User: The target is the bacterial toxin CcdB, a poison of DNA gyrase, and the binder is an antibody Fv.

Target sequence: MSRLNVFKNPDGAGYLLDVQADLLDHLNTRVVVPLLPLNDAPLPAKTLNPVFELEGESVAMVTQFLAAVPASLLRTPVTTLEARRGDITAALDLLFHGF

Starting design: VH: EVQLVESGGGLVQPGGSLRLSCAASGFILSDFLINWVRQAPGKGLEWVGEISRKVAGSTTHYAESVKGRFTISRDDSKNSLYLQMNSLKTEDTAVYYCARLRNPPPSGGYPDYPKSPWGQGTTVTVSS VL: DIVMTQTPLSLSVTPGQPASISCKSSQSLVRFFGKSSLNWVLQKPGQSPQRLIYEASTRDSGVPDRFSGSGSGTDFTLKISRVEAEDVGVYYCMQTRKGATFGQGTKLEIK

Folding the sequences together gives this model.
Amino acid sequence: MSRLNVFKNPDGAGYLLDVQADLLDHLNTRVVVPLLPLNDAPLPAKTLNPVFELEGESVAMVTQFLAAVPASLLRTPVTTLEARRGDITAALDLLFHGF
Amino acid sequence: EVQLVESGGGLVQPGGSLRLSCAASGFILSDFLINWVRQAPGKGLEWVGEISRKVAGSTTHYAESVKGRFTISRDDSKNSLYLQMNSLKTEDTAVYYCARLRNPPPSGGYPDYPKSPWGQGTTVTVSS
Amino acid sequence: DIVMTQTPLSLSVTPGQPASISCKSSQSLVRFFGKSSLNWVLQKPGQSPQRLIYEASTRDSGVPDRFSGSGSGTDFTLKISRVEAEDVGVYYCMQTRKGATFGQGTKLEIK
């Protein structure tokens, strides 16, 4: 299990972005943020909701919709967003710290 | 108050063309996916097509029955949507509605986002 | 394409009695967080359609609580606990998972 892996949502559309630190891989839950197609997302806010291209589709990171899921739900990642770490960190910092 | 108002319906001969308009008030039209839906006399509701949100690229999709003949467009400066209907057939006779059929989850700025407005409809009759 | 199948297509109900309408989709309508993109729409005589229920079970604002929706995935039900005269019209289920598709409609009449 690695932070910033992206998984298909097994129960619907879009993806789940794993934002939990690797130090906490022993827990049976993971904190994820939904990556929603732009037609299905709230209007993206500049820093809070970065947009990514995944499998030919534009998706928004809906940071304010983060949730815990069972770790067993996250099996086979479709990709990683490690290259966009800065944007993801900025979104999480804005949500939790305001800066 | 969110509203959609259709206009431009009328009588047209087969093979003719007609342009319908849909004016939005109370919300920014380009922030939502908007649909055209029609209802032939005595029949059920039939989806015609859609235009996606501006942030999603304003892409259009159509029912197979109208593909290649109908075109959806949006004029953001007028907060208005259009349906250009070409090569009209008698089976295109219907009341045409514009509607906001589904909303994305809110992130602020739209306190009435759960609403699903439909216009009052405009009648198109294709008859020789 | 997602096909929506409604049963029954016509329903005649004594006032005060319950009514039930079934809707089945050819594909799962589940979106995020287990929510199904299934809507119920009513068209009263001479009026534009209006949505009653979205996400299978959530009533729109102003819809009486005698209307309830249930189901998930592919099988959905609209129930009216006590039919009133104002409930007459045609009821459509509508999926909004991919574009939109309507059921054939169920005409509700008072007998």

Where do they meet?

Model: Mostly on target loops: Asn9 to Gly14, Leu38 to Leu43, and Gln64 and Phe65, along with strand residues Leu36 and Pro37. Binder residues carry a VH or VL label and are numbered sequentially along each chain. All structures and outcomes here are computed predictions, untested by experiment.

User: In the first round, how's binding affected by VL Arg31Lys?

Model: Positively, by prediction. In CDR-L1, the arginine forms a salt bridge with target Asp40. Lysine keeps that bridge, rests against Ala13 and Asp40, and adds a backbone-to-backbone hydrogen bond with Ala13. The shorter side chain may let the loop settle closer. This becomes the working design.

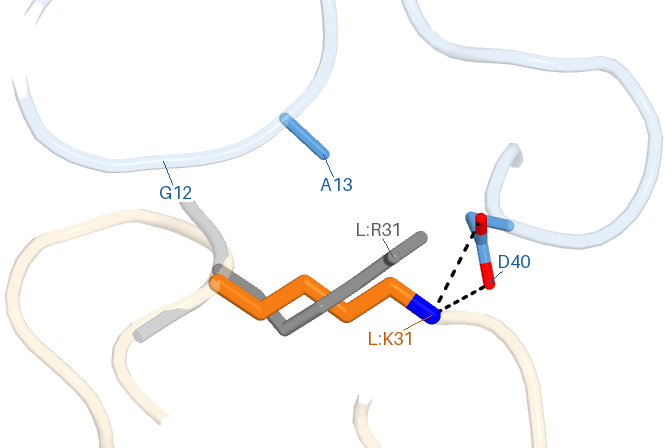
VL Arg31Lys, with the old side chain gray, the new one orange, and target Gly12, Ala13 and Asp40 blue. These views use one predicted model apiece and draw its polar contacts as dashes; a bond that most other predictions lack is treated as absent in the text.

User: Does VH Arg53Gln improve binding?

Model: No, it makes predicted binding much worse. This CDR-H2 arginine hydrogen-bonds to the backbone of target Leu38 and Ala41, while its own backbone bonds to Asn39. With glutamine there is no reliable binding arrangement, perhaps because it lacks arginine's reach and array of hydrogen-bond donors.

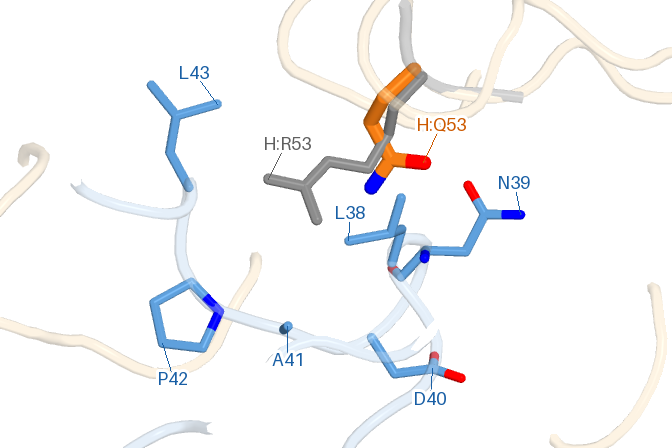
VH Arg53Gln laid onto the earlier design's pose, beside target Leu38 to Leu43.

User: Compared with the working design, has VH Arg53Asp improved binding?

Model: No, predicted binding has declined sharply, and the complex is uncertain. Aspartate cannot donate arginine's hydrogen bonds to the target backbone, and its charge may repel nearby Asp40.

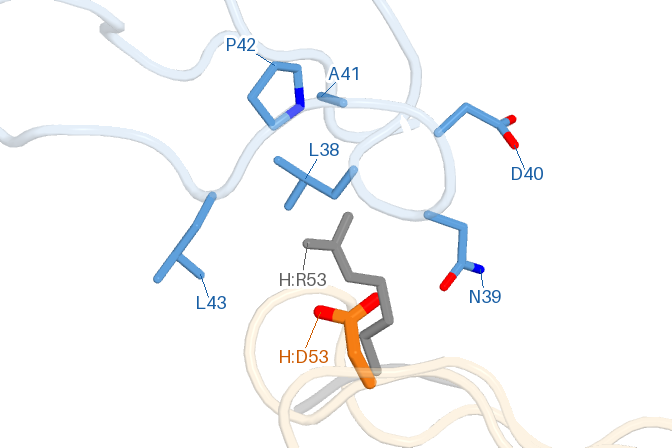
VH Arg53Asp superimposed on the earlier pose, with target Leu38 to Leu43.

User: Evaluate VH Arg53Asn.

Model: It probably underperforms the working design by a wide margin. Asparagine is neutral and can donate hydrogen bonds, yet gives no dependable pose. It is plausibly too short to span target Leu38 and Ala41, so arginine stays.

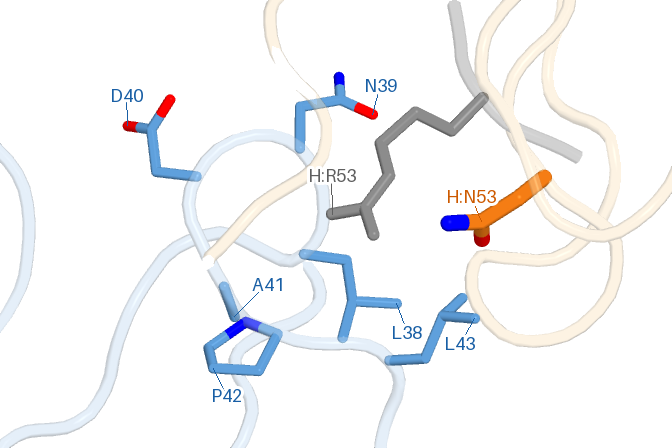
VH Arg53Asn beside target Leu38 to Leu43.

User: In what direction, if any, would VH Pro105Val move binding?

Model: Strongly upward, in the prediction. This CDR-H3 proline lies against target Pro42 and Phe65. Valine contacts Leu36 and Phe65 and forms a backbone-to-backbone hydrogen bond with Asp40, while VH Arg53 gains a bond to the backbone of target Asn39. Proline has no backbone NH, so valine likely helps by supplying one while remaining hydrophobic. The mutation joins the working design.

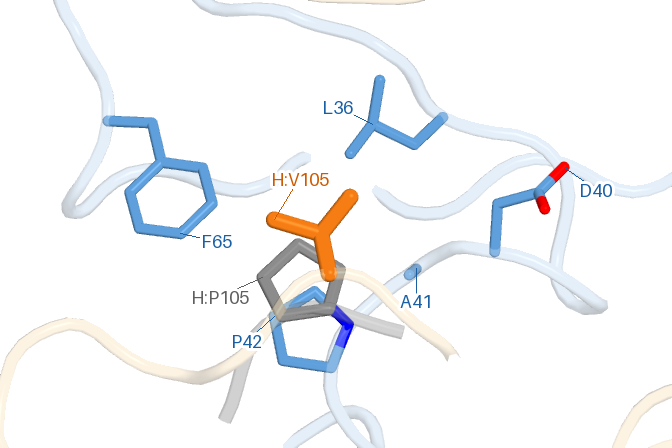
VH Pro105Val with target Leu36, Asp40, Pro42 and Phe65.

User: How's binding affected by VL Val30Leu?

Model: It isn't, really, as modelled. Both residues lean on target Asp11 from CDR-L1, and leucine's extra carbon finds no new partner. Valine stays.

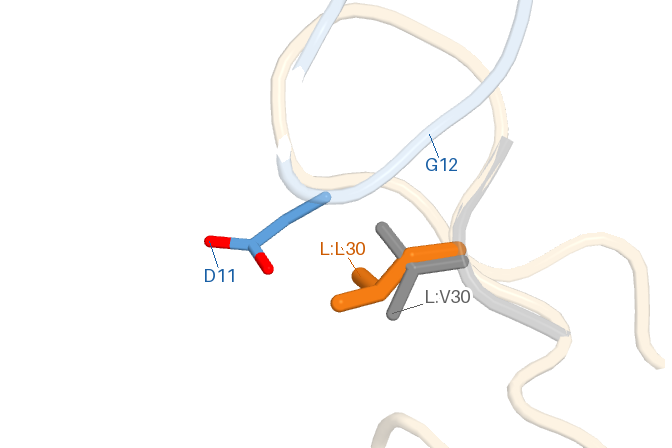
VL Val30Leu beside target Asp11 and Gly12.

User: Does VL Val30Phe improve binding?

Model: No, predicted binding is far worse. Where valine rests on target Asp11, phenylalanine only grazes Asp11 and Gly12. VH Arg53 also loses its bond to the target's Asn39 backbone, VH Val105 leaves target Leu36, and VL Arg97 leaves target Ala13. Since leucine is tolerated, the rigid ring may be what shifts the interface.

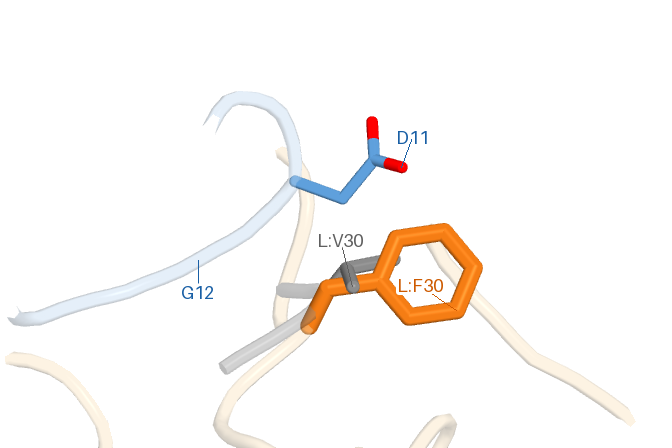
VL Val30Phe beside target Asp11 and Gly12.

User: Against the working design, has VH Ser52Asp improved binding?

Model: No, computed binding has fallen steeply. The CDR-H2 serine only brushes target Asn39, yet aspartate leaves no trustworthy pose. That faint contact explains little, though a negative charge here might disturb neighbouring VH Arg53.

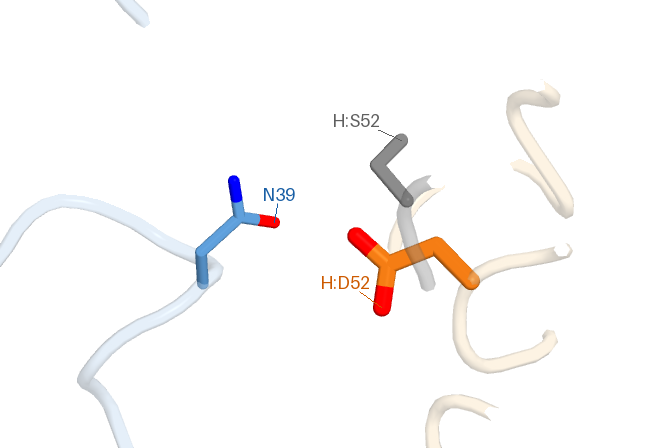
VH Ser52Asp next to target Asn39.

User: Evaluate VL Lys31Gly.

Model: It probably underperforms the working design. The salt bridge to target Asp40 and the backbone bond to Ala13 disappear, leaving glancing contact with Asp11 to Ala13. VL Phe32 trades target Pro37 for Asn9, Gly14 and Pro34, VH Val105 loses target Leu36, and VH Arg53 loses its bond to the Asn39 backbone. Lysine seems to hold the loop in register, and it is retained.

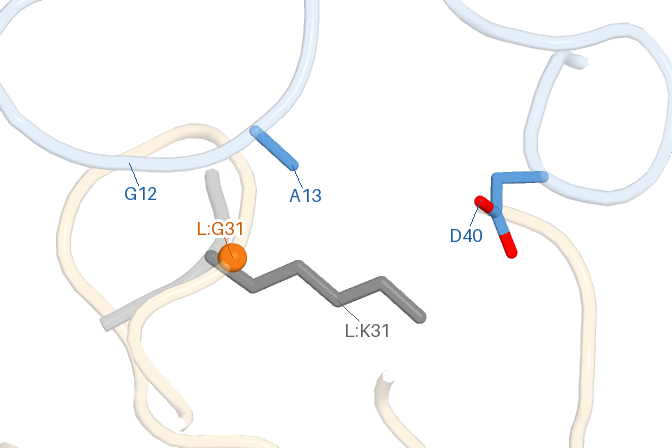
VL Lys31Gly with target Gly12, Ala13 and Asp40.

User: Which way, if any, would VH Arg53Leu move binding?

Model: Far downward, by prediction. Arginine now bonds to the backbone of target Leu38, Asn39 and Ala41. Leucine's hydrocarbon side chain can make none of those bonds, which probably explains why the Fv cannot be placed with confidence.

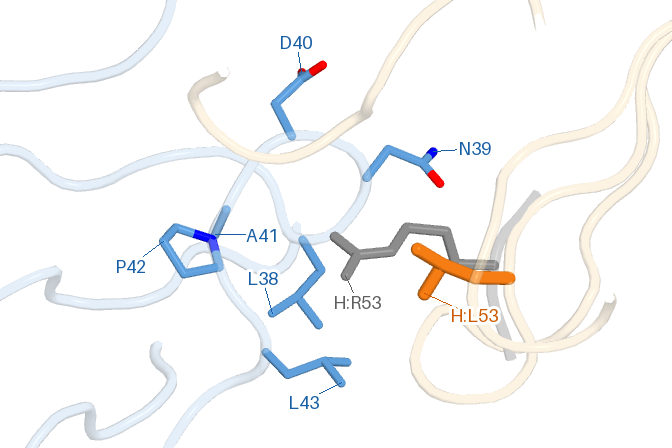
VH Arg53Leu overlaid on the earlier pose, near target Leu38 to Leu43.

User: How's binding affected by VL Phe32Ile?

Model: Very negatively, as modelled. This CDR-L1 ring covers target Ala13, Leu36, Pro37 and Asp40, whereas isoleucine reaches only Ala13 and Leu36. VH Val105 shifts from target Leu36 to Pro42, and target Asn39 loses both its contact with VH Ala56 and the bond from VH Arg53 to its backbone. The patch appears to need a broad, flat side chain, beyond mere hydrophobicity.

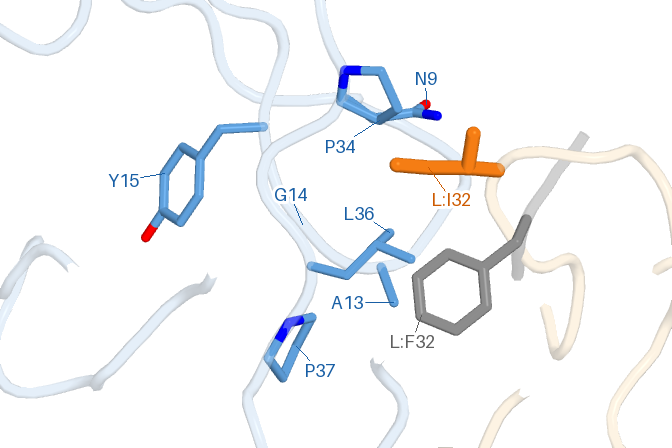
VL Phe32Ile among target residues including Ala13, Leu36 and Pro37.

User: Does VH Pro106Ala improve binding?

Model: No, it's predicted to be roughly neutral. Either residue at this CDR-H3 position merely skims target Pro42 and Phe65, so little seems to be at stake. Proline remains.

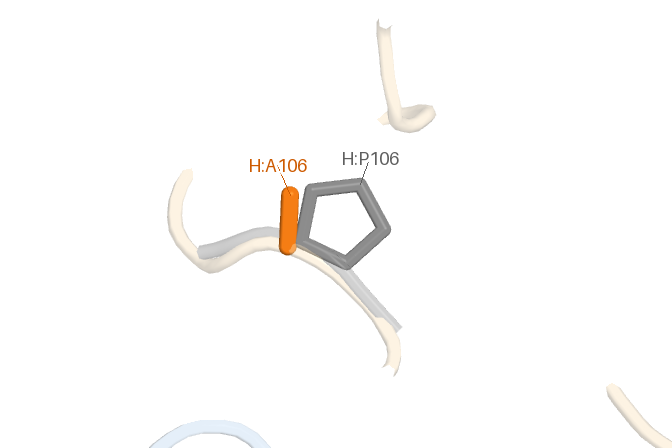
VH Pro106Ala, with no target residue close enough to be drawn.

User: Compared with the working design, has VH Ala56Arg improved binding?

Model: No, expected binding has declined greatly. The CDR-H2 alanine sits against target Leu38 and Asn39, and arginine yields no convincing complex. There is probably too little room for it.

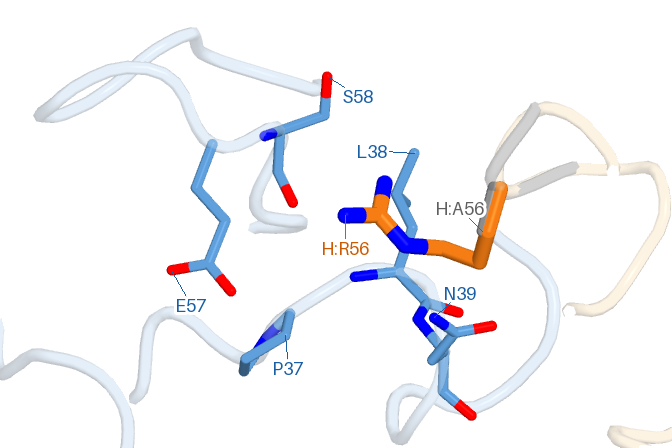
VH Ala56Arg laid onto the earlier pose, near target Pro37 to Asn39, Glu57 and Ser58.

User: Evaluate VL Val30Arg.

Model: It probably matches the working design. Simple contact with target Asp11 becomes a salt bridge, whose benefit may be cancelled by the cost of shedding water and ordering a long side chain. That same flexibility could explain why arginine fits where phenylalanine does not. Valine is kept.

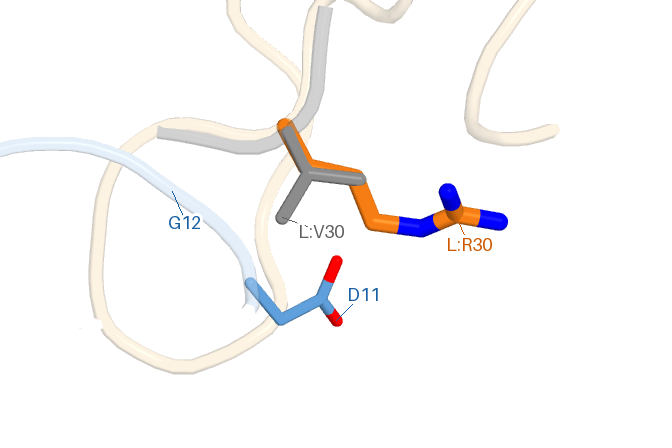
VL Val30Arg beside target Asp11 and Gly12.

User: In what direction, if any, would VH Tyr110Glu move binding?

Model: Upward, according to the prediction. Neither residue at this CDR-H3 position touches the target consistently, so contacts don't explain the gain. An effect on loop shape or charge is possible. The working design takes the glutamate.

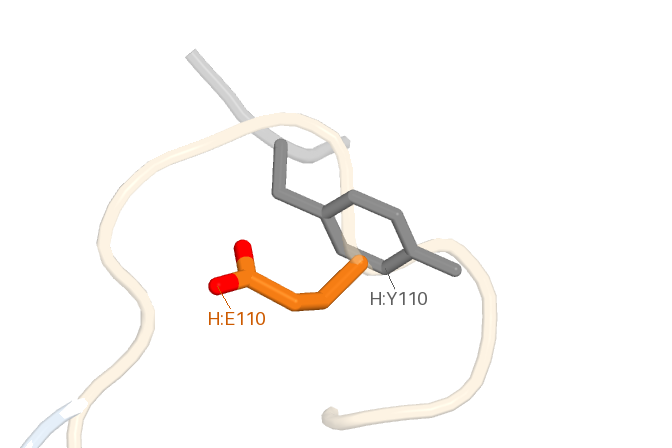
VH Tyr110Glu, with the old binder laid onto the new pose and no target residue near enough to draw.

User: How's binding affected by VH Pro104Arg?

Model: Negatively, and by a large predicted margin. Both residues lie against target Asp40, but arginine makes no salt bridge with it. VH Val55 loses target Leu43, while VL Lys31 gains contact with target Ala13. Proline's rigidity may be what shapes this part of CDR-H3.

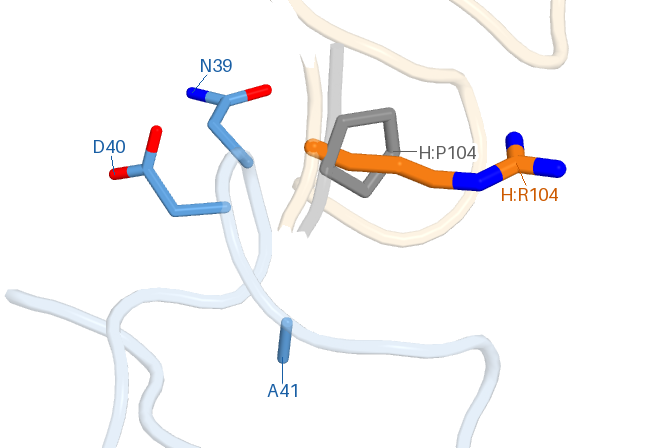
VH Pro104Arg with target Asn39, Asp40 and Ala41.

User: Which design comes out best overall?

Model: The one carrying VL Arg31Lys, VH Pro105Val and VH Tyr110Glu. It is predicted to be far better than the start, with a confidently modelled interface.

Final design: VH: EVQLVESGGGLVQPGGSLRLSCAASGFILSDFLINWVRQAPGKGLEWVGEISRKVAGSTTHYAESVKGRFTISRDDSKNSLYLQMNSLKTEDTAVYYCARLRNPVPSGGEPDYPKSPWGQGTTVTVSS VL: DIVMTQTPLSLSVTPGQPASISCKSSQSLVKFFGKSSLNWVLQKPGQSPQRLIYEASTRDSGVPDRFSGSGSGTDFTLKISRVEAEDVGVYYCMQTRKGATFGQGTKLEIK

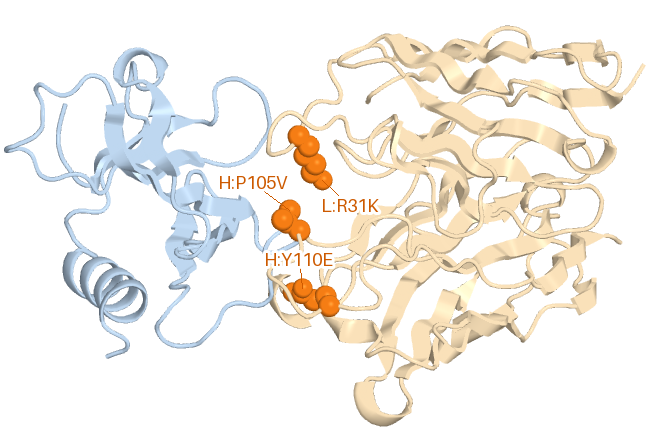
The whole final complex, with the target pale blue, the binder pale orange and the side chains that differ from the start as orange spheres.

User: What does this target want from a binder?

Model: The predictions favor a grip on the target's Leu38 to Leu43 loop. Arginine at VH 53 bonds to its backbone, and every replacement tried fares far worse. Target Asp40 pairs with VH Arg102 and with VL 31, where lysine beats arginine and glycine. VH 105 suits valine, which offers a backbone NH and hydrophobic contact with target Leu36 and Phe65. The predictions also prefer an aromatic ring at VL 32, small residues at VH 52 and 56, proline at VH 104 and, for unclear reasons, glutamate at VH 110.

There is some freedom at VL 30, which accepts valine, leucine or arginine, and at VH 106, which accepts proline or alanine. The predictions argue against phenylalanine at VL 30, isoleucine at VL 32, aspartate at VH 52, arginine at VH 56 or 104, and giving up VH Arg53.